A minibinder against a Thermobaculum terrenum response regulator

The target, a response regulator receiver protein from Thermobaculum terrenum, has the sequence MTWSKAGSPRYHNILIVEDEAPFRKILARNLSKHGLRVLEADTVAAALRTIESENPDLLLLDIHLPDDTGWELLRVLQRRGVEIPTIVVTAVRVPEARRREFQPLAMLIKPFPLDALLHHILGEEVSNG

The starting minibinder, 63 residues long, has the sequence MSEDEEFVENFRYYLASFGGLKMLSENPNFGIIDKEDLEILKKYKDDETEEILKKLEEILKKQ

Predicted complex (target, then binder):
């Protein structure tokens, strides 16, 4: 069974950038159950180091982090010419200007169901036909 | 501490950050857990979490 049709991107190395450890750990656990390699960072600084050393192919990014905003992380990546598809995970609605500036793959408002996240990461489940 | 026990402890803290049952009743999309997680939570249930587990079971059946 595959989660997408042929030619659609699939993400396999996920970096979760989230400072709330209980939420981050539950999320990482469930993504790992789907065969994904999961990396974790709890600050902007830690996330940047992990991106450089591990080359994740997708970010799950909370905007509110203890050392800076998640927007600053994305701005640093832009300045470095690093393009990583990003799903923004946040407790508040995101201004349209930020959506236009960074063009995230999706925005998920906490709390959200696991299946909503999995659809973006794995794609639509291919019919078992 | 086992992996299941660690998950249960993380879930209890996560739920506390969202106001517990009140948050769940107001946010039907609540829960970054699946049916396997629910069975683990039931195994380690306590009085504080029992009502919330019933609500989560209802939500997961709709998925």
């Amino acid at each position: 069974m595959t989660w997408s049709k042929a030619g659609s991107p699939r993400y396999h190395n996920i970096l979760i950038v989230e400072d709330e450890a209980p939420f981050r750990k539950i999320l990482a656990r469930n993504l790992s159950k789907h065969g994904l390699r999961v990396l974790e960072a709890d600050t902007v600084a830690a996330a940047l180091r992990t991106i450089e050393s591990e080359n994740p192919d997708l970010l799950l990014l909370d905007i509110h982090l203890p050392d800076d905003t998640g927007w600053e992380l994305l701005r640093v990546l832009q300045r470095r010419g690093v393009e990583i598809p990003t799903i923004v995970v946040t407790a508040v609605r995101v201004p349209e200007a930020r959506r236009r500036e960074f063009q995230p793959l999706a925005m998920l408002i906490k709390p959200f169901p696991l299946d909503a996240l999995l659809h973006h990461i794995l794609g639509e489940e291919v019919s078992n036909g | 501490m086992s992996e299941d026990e660690e998950f249960v402890e993380n879930f209890r803290y996560y739920l506390a950050s969202f106001g517990g049952l009140k948050m769940l009743s107001e946010n039907p999309n609540f829960g970054i857990i699946d049916k396997e997680d629910l069975e683990i939570l039931k195994k380690y249930k306590d009085d504080e979490t029992e009502e919330i587990l019933k609500k989560l079971e209802e939500i997961l059946k709709k998925q």

The site combines a helical face of the target, bearing P22, F23, I26, R29, N30 and K33, with a stretch running from K110 to L114. The binder meets it with its first helix, a loop around positions 27 to 34, and the acidic start of its third helix. All structures and binding outcomes here are computed estimates, and none has been measured. Each design is made from the template, the best design so far, and replaces it only by improving on it.

Y13A with Y14F, both in the first helix, improves predicted affinity. Alanine still touches target P22, and phenylalanine keeps the old tyrosine's packing on target F23 and I26. These nonpolar partners may have little use for a hydroxyl, although the unchanged contacts do not explain the gain. Both changes enter the template.

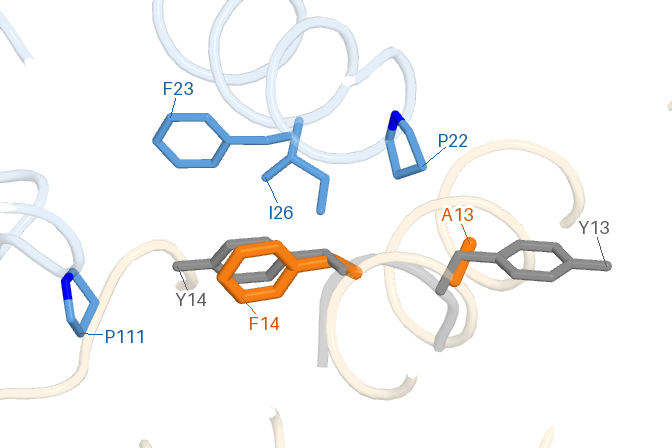
Y13A and Y14F near target P22, F23 and I26, with old side chains gray, new ones orange and target residues blue. Throughout, dashed lines are the polar contacts of just the one model drawn; only those that persist from model to model count as bonds in the text.

Engineered into the template, F11L in the first helix with G31F and I32E in the loop tightens modelled binding. The pose shifts. L11 still packs on target I26, while F31 takes over the packing on target F23 and I26 from I32. E32 keeps a backbone hydrogen bond to target N30, hydrogen-bonds to target H34 and packs on it and L114, though it lies near the like-charged target D115.

The backbone hydrogen bond to target L114 passes from binder G31 to N29. Binder F30 gains target F23 and F112, and binder F7 leaves target I26. Adjacent aromatic rings now cover the hydrophobic patch, a plausible source of the gain, but no single change can be credited. All three are kept.

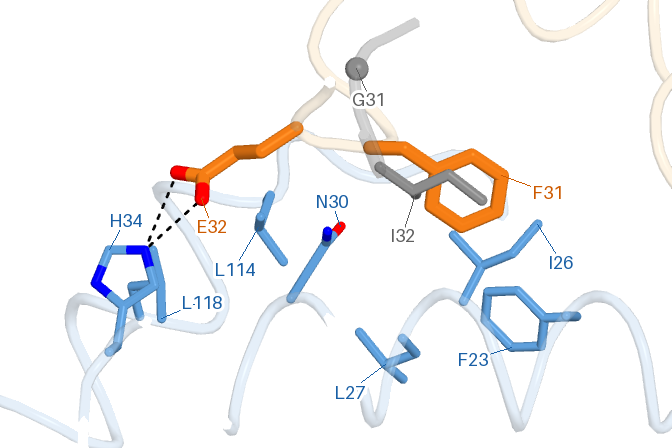
G31F and I32E near target F23, I26, N30, H34 and L114, with the old binder laid onto the new pose.

One would expect the loop variant F30R with F31H to bind far more weakly. No reliable pose emerges. F30 had packed on target F23, P111 and F112, and F31 on target F23 and I26, surfaces that probably suit a charged or polar side chain poorly.

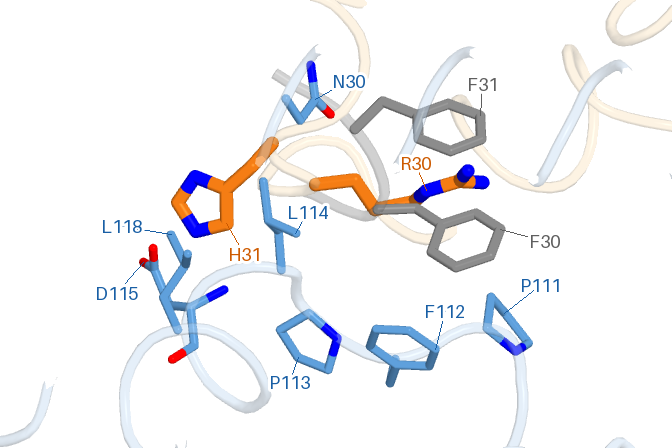
F30R and F31H, laid onto the template's pose, near target N30, P111, F112 and L114.

As a variant of the template, F31Q is predicted to be a far weaker binder. This change alone leaves the complex without a dependable model, suggesting that a polar amide cannot replace the ring against target F23 and I26.

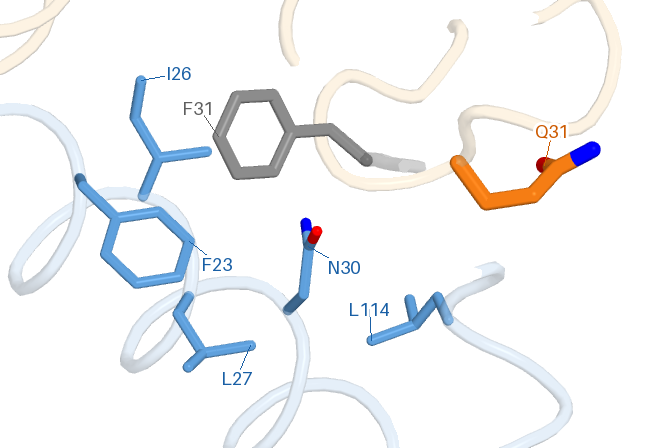
F31Q, laid onto the template's pose, near target F23, I26 and L27.

M23E in the second helix, with F31T, greatly weakens computed affinity. The binder's placement becomes uncertain. A charge replaces the methionine that lay on target P111, and threonine is probably too small and polar to stand in for F31.

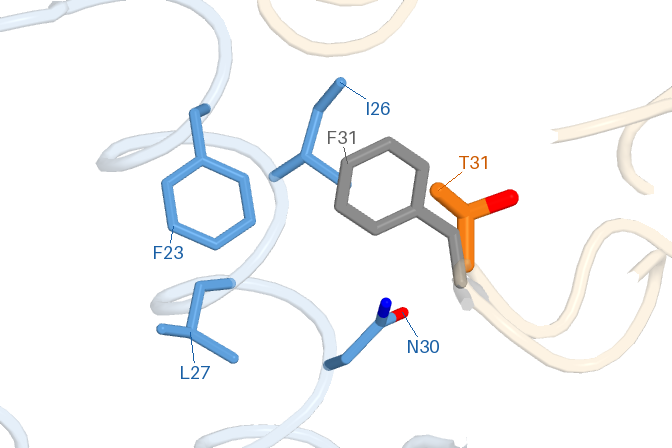
F31T near target F23, I26 and L27.

Introducing N29K into the loop tightens predicted binding. Lysine, like asparagine, packs on target P113 and makes the backbone hydrogen bond to target L114, while binder F14 loses target I26. Its longer aliphatic stem may suit the proline, but the contacts give no clear reason. K29 joins the template.

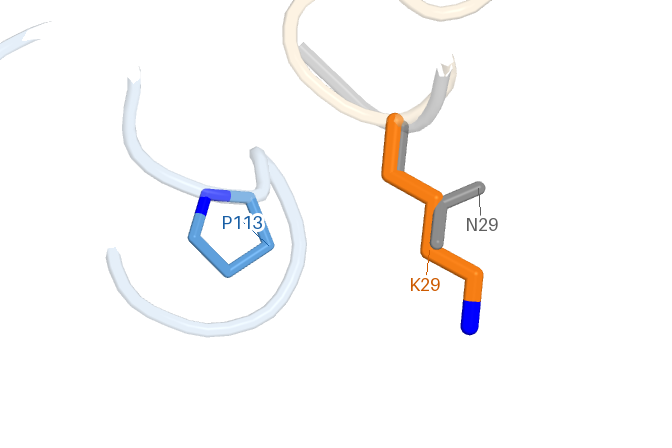
N29K beside target P113.

The loop variant F31Y with E32G is expected to bind much more weakly, and it has no trustworthy pose. Tyrosine may bring a hydroxyl onto target F23 and I26, while glycine removes the side chain that met target H34 and L114 and makes the loop more flexible. Either could be responsible.

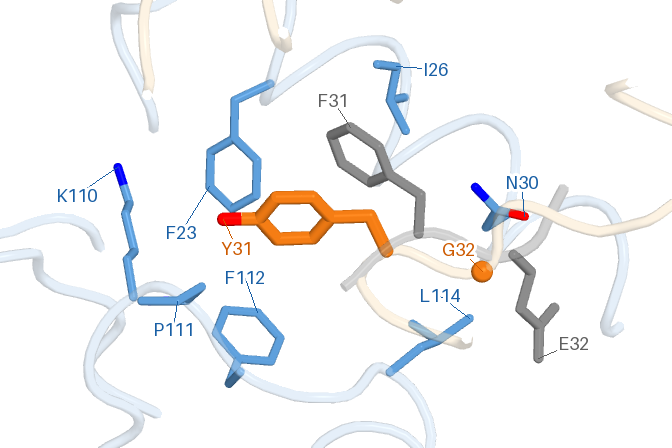
F31Y and E32G near target F23, I26, N30 and L114.

F30Y is, by prediction, about as effective a binder as the template. The ring still packs on target F23, P111 and F112, so the hydroxyl appears tolerated without adding anything. The template retains F30.

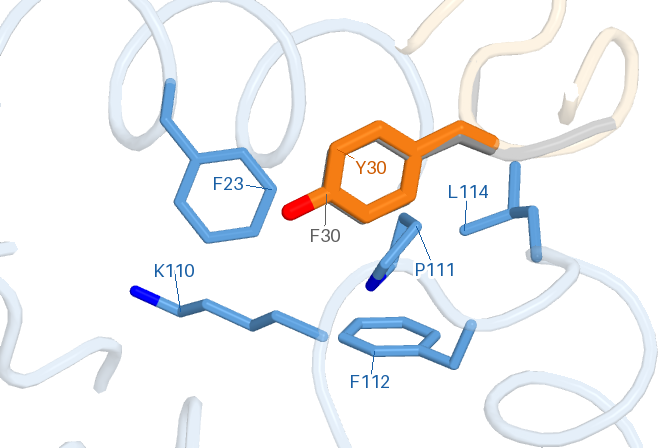
F30Y near target F23, P111 and F112.

E6D in the first helix, with K29E, sharply weakens predicted affinity. The modelled pose is unreliable. The shorter aspartate may struggle to keep E6's salt bridge to target K25, and glutamate reverses the charge beside target P113, not far in sequence from target D115.

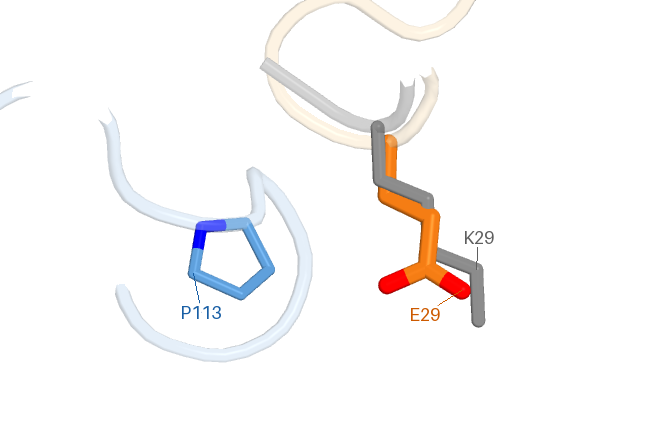
K29E beside target P113.

Built into the template, N10I in the first helix with N27F in the loop greatly loosens modelled binding. No convincing complex results. N10 had fitted against target P22, K25 and I26, and N27 against target P111. Branching or bulk may crowd these places, so extra hydrophobicity is not automatically useful.

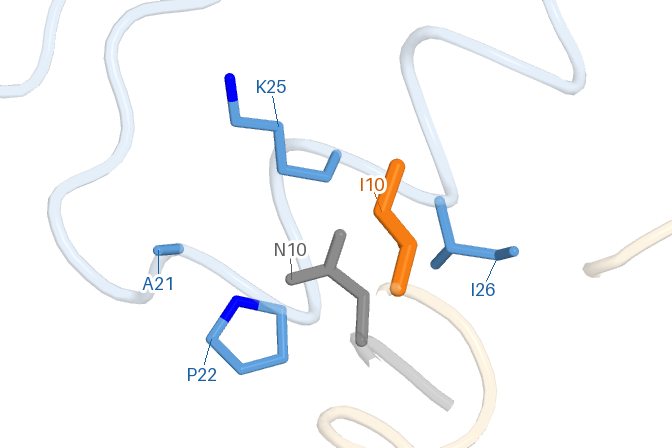
N10I near target P22, K25 and I26.

One would expect the combination N10D, M23Q and E32I to bind far more weakly. Its pose is in doubt. Isoleucine cannot make E32's side-chain hydrogen bond to target H34, glutamine is a more polar partner for target P111, and aspartate brings a charge near target P22 and I26. Their effects cannot be separated.

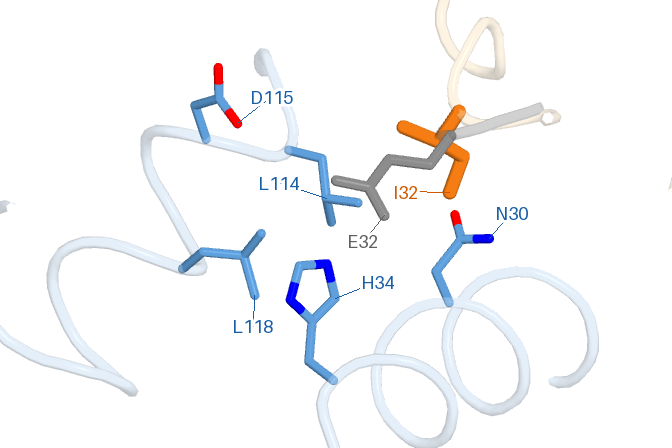
E32I, laid onto the template's pose, near target N30, H34 and L114.

M23Y with N27I makes a much weaker binder in the prediction. Both positions had touched target P111, and neither now holds a steady contact. Binder F18 reaches that proline instead, and target F23 gains binder F14 but loses binder F30. The new shapes may fit poorly and disturb the loop's packing.

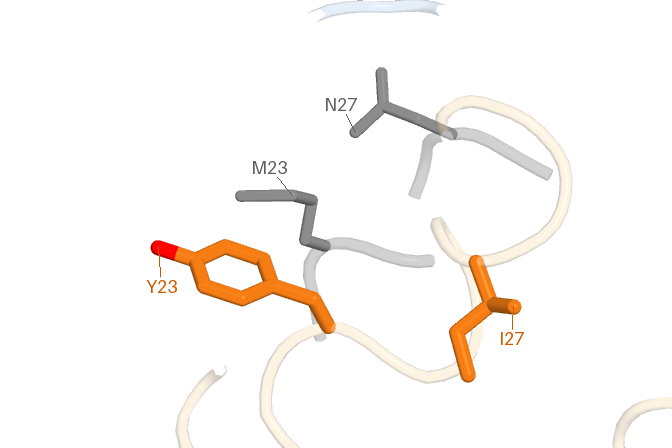
M23Y and N27I, with the old binder laid onto the new pose and no target residue close enough to draw.

F30H with D34A, both in the loop, severely weakens computed affinity. The binder finds no well-defined placement. Histidine offers a smaller, more polar ring to target F23, P111 and F112, and alanine cannot form D34's salt bridge to target K33. Both losses could matter.

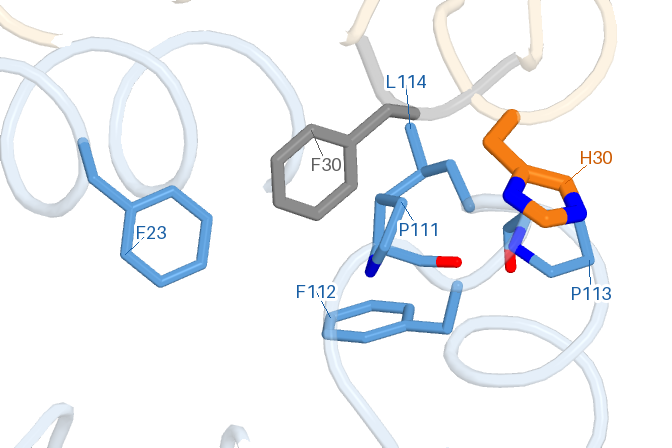
F30H, laid onto the template's pose, near target F23, P111 and F112.

Added to the template, A13S with F31H loosens predicted binding greatly, leaving no credible pose. Serine puts a hydroxyl by target P22, and histidine puts polar nitrogens by target F23 and I26. Given the result for F31Q, the loss of phenylalanine is the likelier cause.

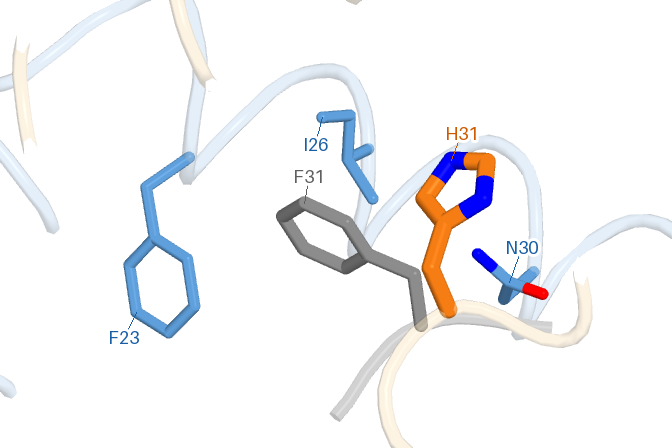
F31H near target F23, I26 and N30.

The variant with N10D and the loop changes F30I and I33A is expected to bind more weakly. D10 keeps the asparagine's contacts, and position 33 has no steady target contact before or after. I30, however, only grazes target P111 through L114. Binder F31 loses target F23, E32 stops packing on target H34, and E6 loses its salt bridge. New packing by binder F7 and F14 on the hydrophobic patch apparently does not compensate, which suggests that the ring at 30 helps seat the whole loop.

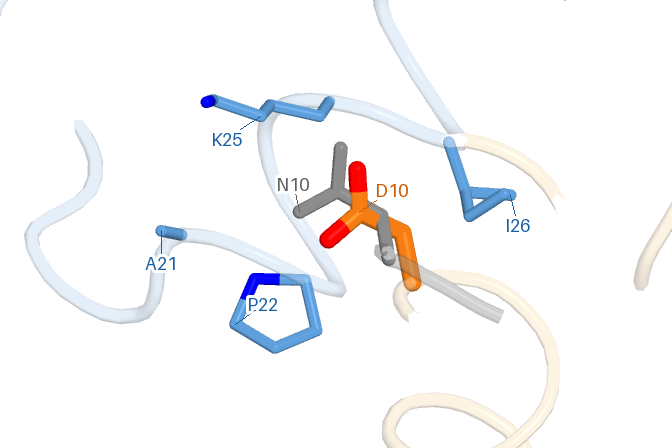
N10D near target P22, K25 and I26.

A13Y with F31G and E32I is predicted to be a far weaker binder. It lacks a reliable pose, having given up F31's ring on target F23 and I26 and E32's hydrogen bond to target H34. Yet all three residues come from the starting design, so their usefulness seems to depend on the surrounding sequence.

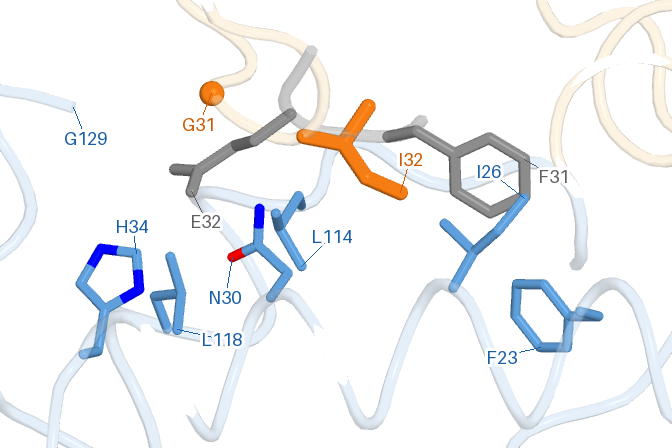
F31G and E32I near target F23, I26, H34 and L114.

M23I with F30Y improves predicted affinity. Isoleucine packs on target P111 as methionine did, and tyrosine keeps target F23, P111 and F112. Since F30Y alone made little difference, the gain probably comes from M23I or from the pairing. A compact, less flexible side chain may sit better on the proline. Both changes are kept.

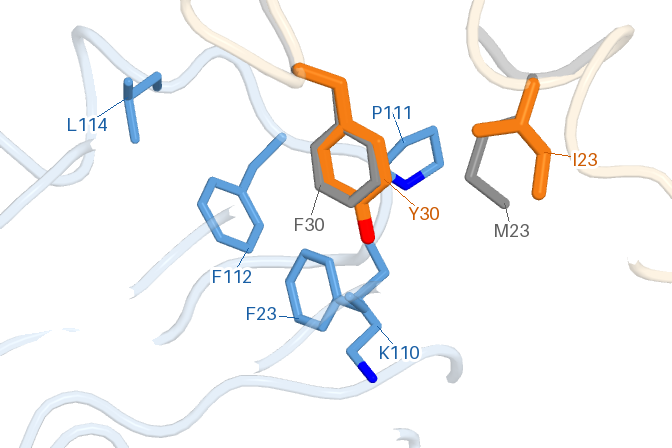
M23I and F30Y near target F23, P111 and F112.

This design is the best overall, and is predicted to bind far better than the start, with a confidently modelled interface. It carries F11L, Y13A, Y14F, M23I, N29K, F30Y, G31F and I32E, giving the sequence MSEDEEFVENLRAFLASFGGLKILSENPKYFEIDKEDLEILKKYKDDETEEILKKLEEILKKQ

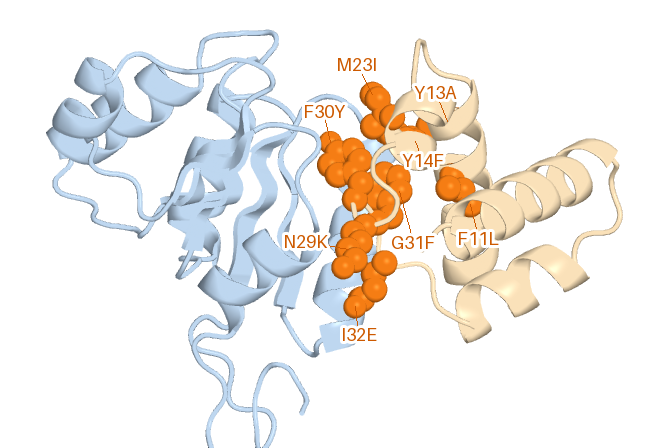
The whole final complex, with the target pale blue, the binder pale orange and side chains that differ from the start as orange spheres.

The predictions favor a binder with two aromatic loop residues on the target's hydrophobic patch: phenylalanine at 31 against target F23 and I26, and phenylalanine or tyrosine at 30 against target F23, P111 and F112. Around them, they favor isoleucine at 23 by target P111, lysine at 29 by target P113 with its backbone bonded to target L114, and glutamate at 32 by target H34. Binder N10, L11 and A13 cover the area around target P22 and I26, while the acidic binder residues E6, D34, E36 and D37 pair with target K25, R29 and K33.

In this pose, the predictions argue most clearly against replacing F31 with a small or polar residue. They also disfavor giving up the benzene ring at 30, removing the glutamate at 32, and placing larger hydrophobic residues at 27, although those changes were tested only alongside others.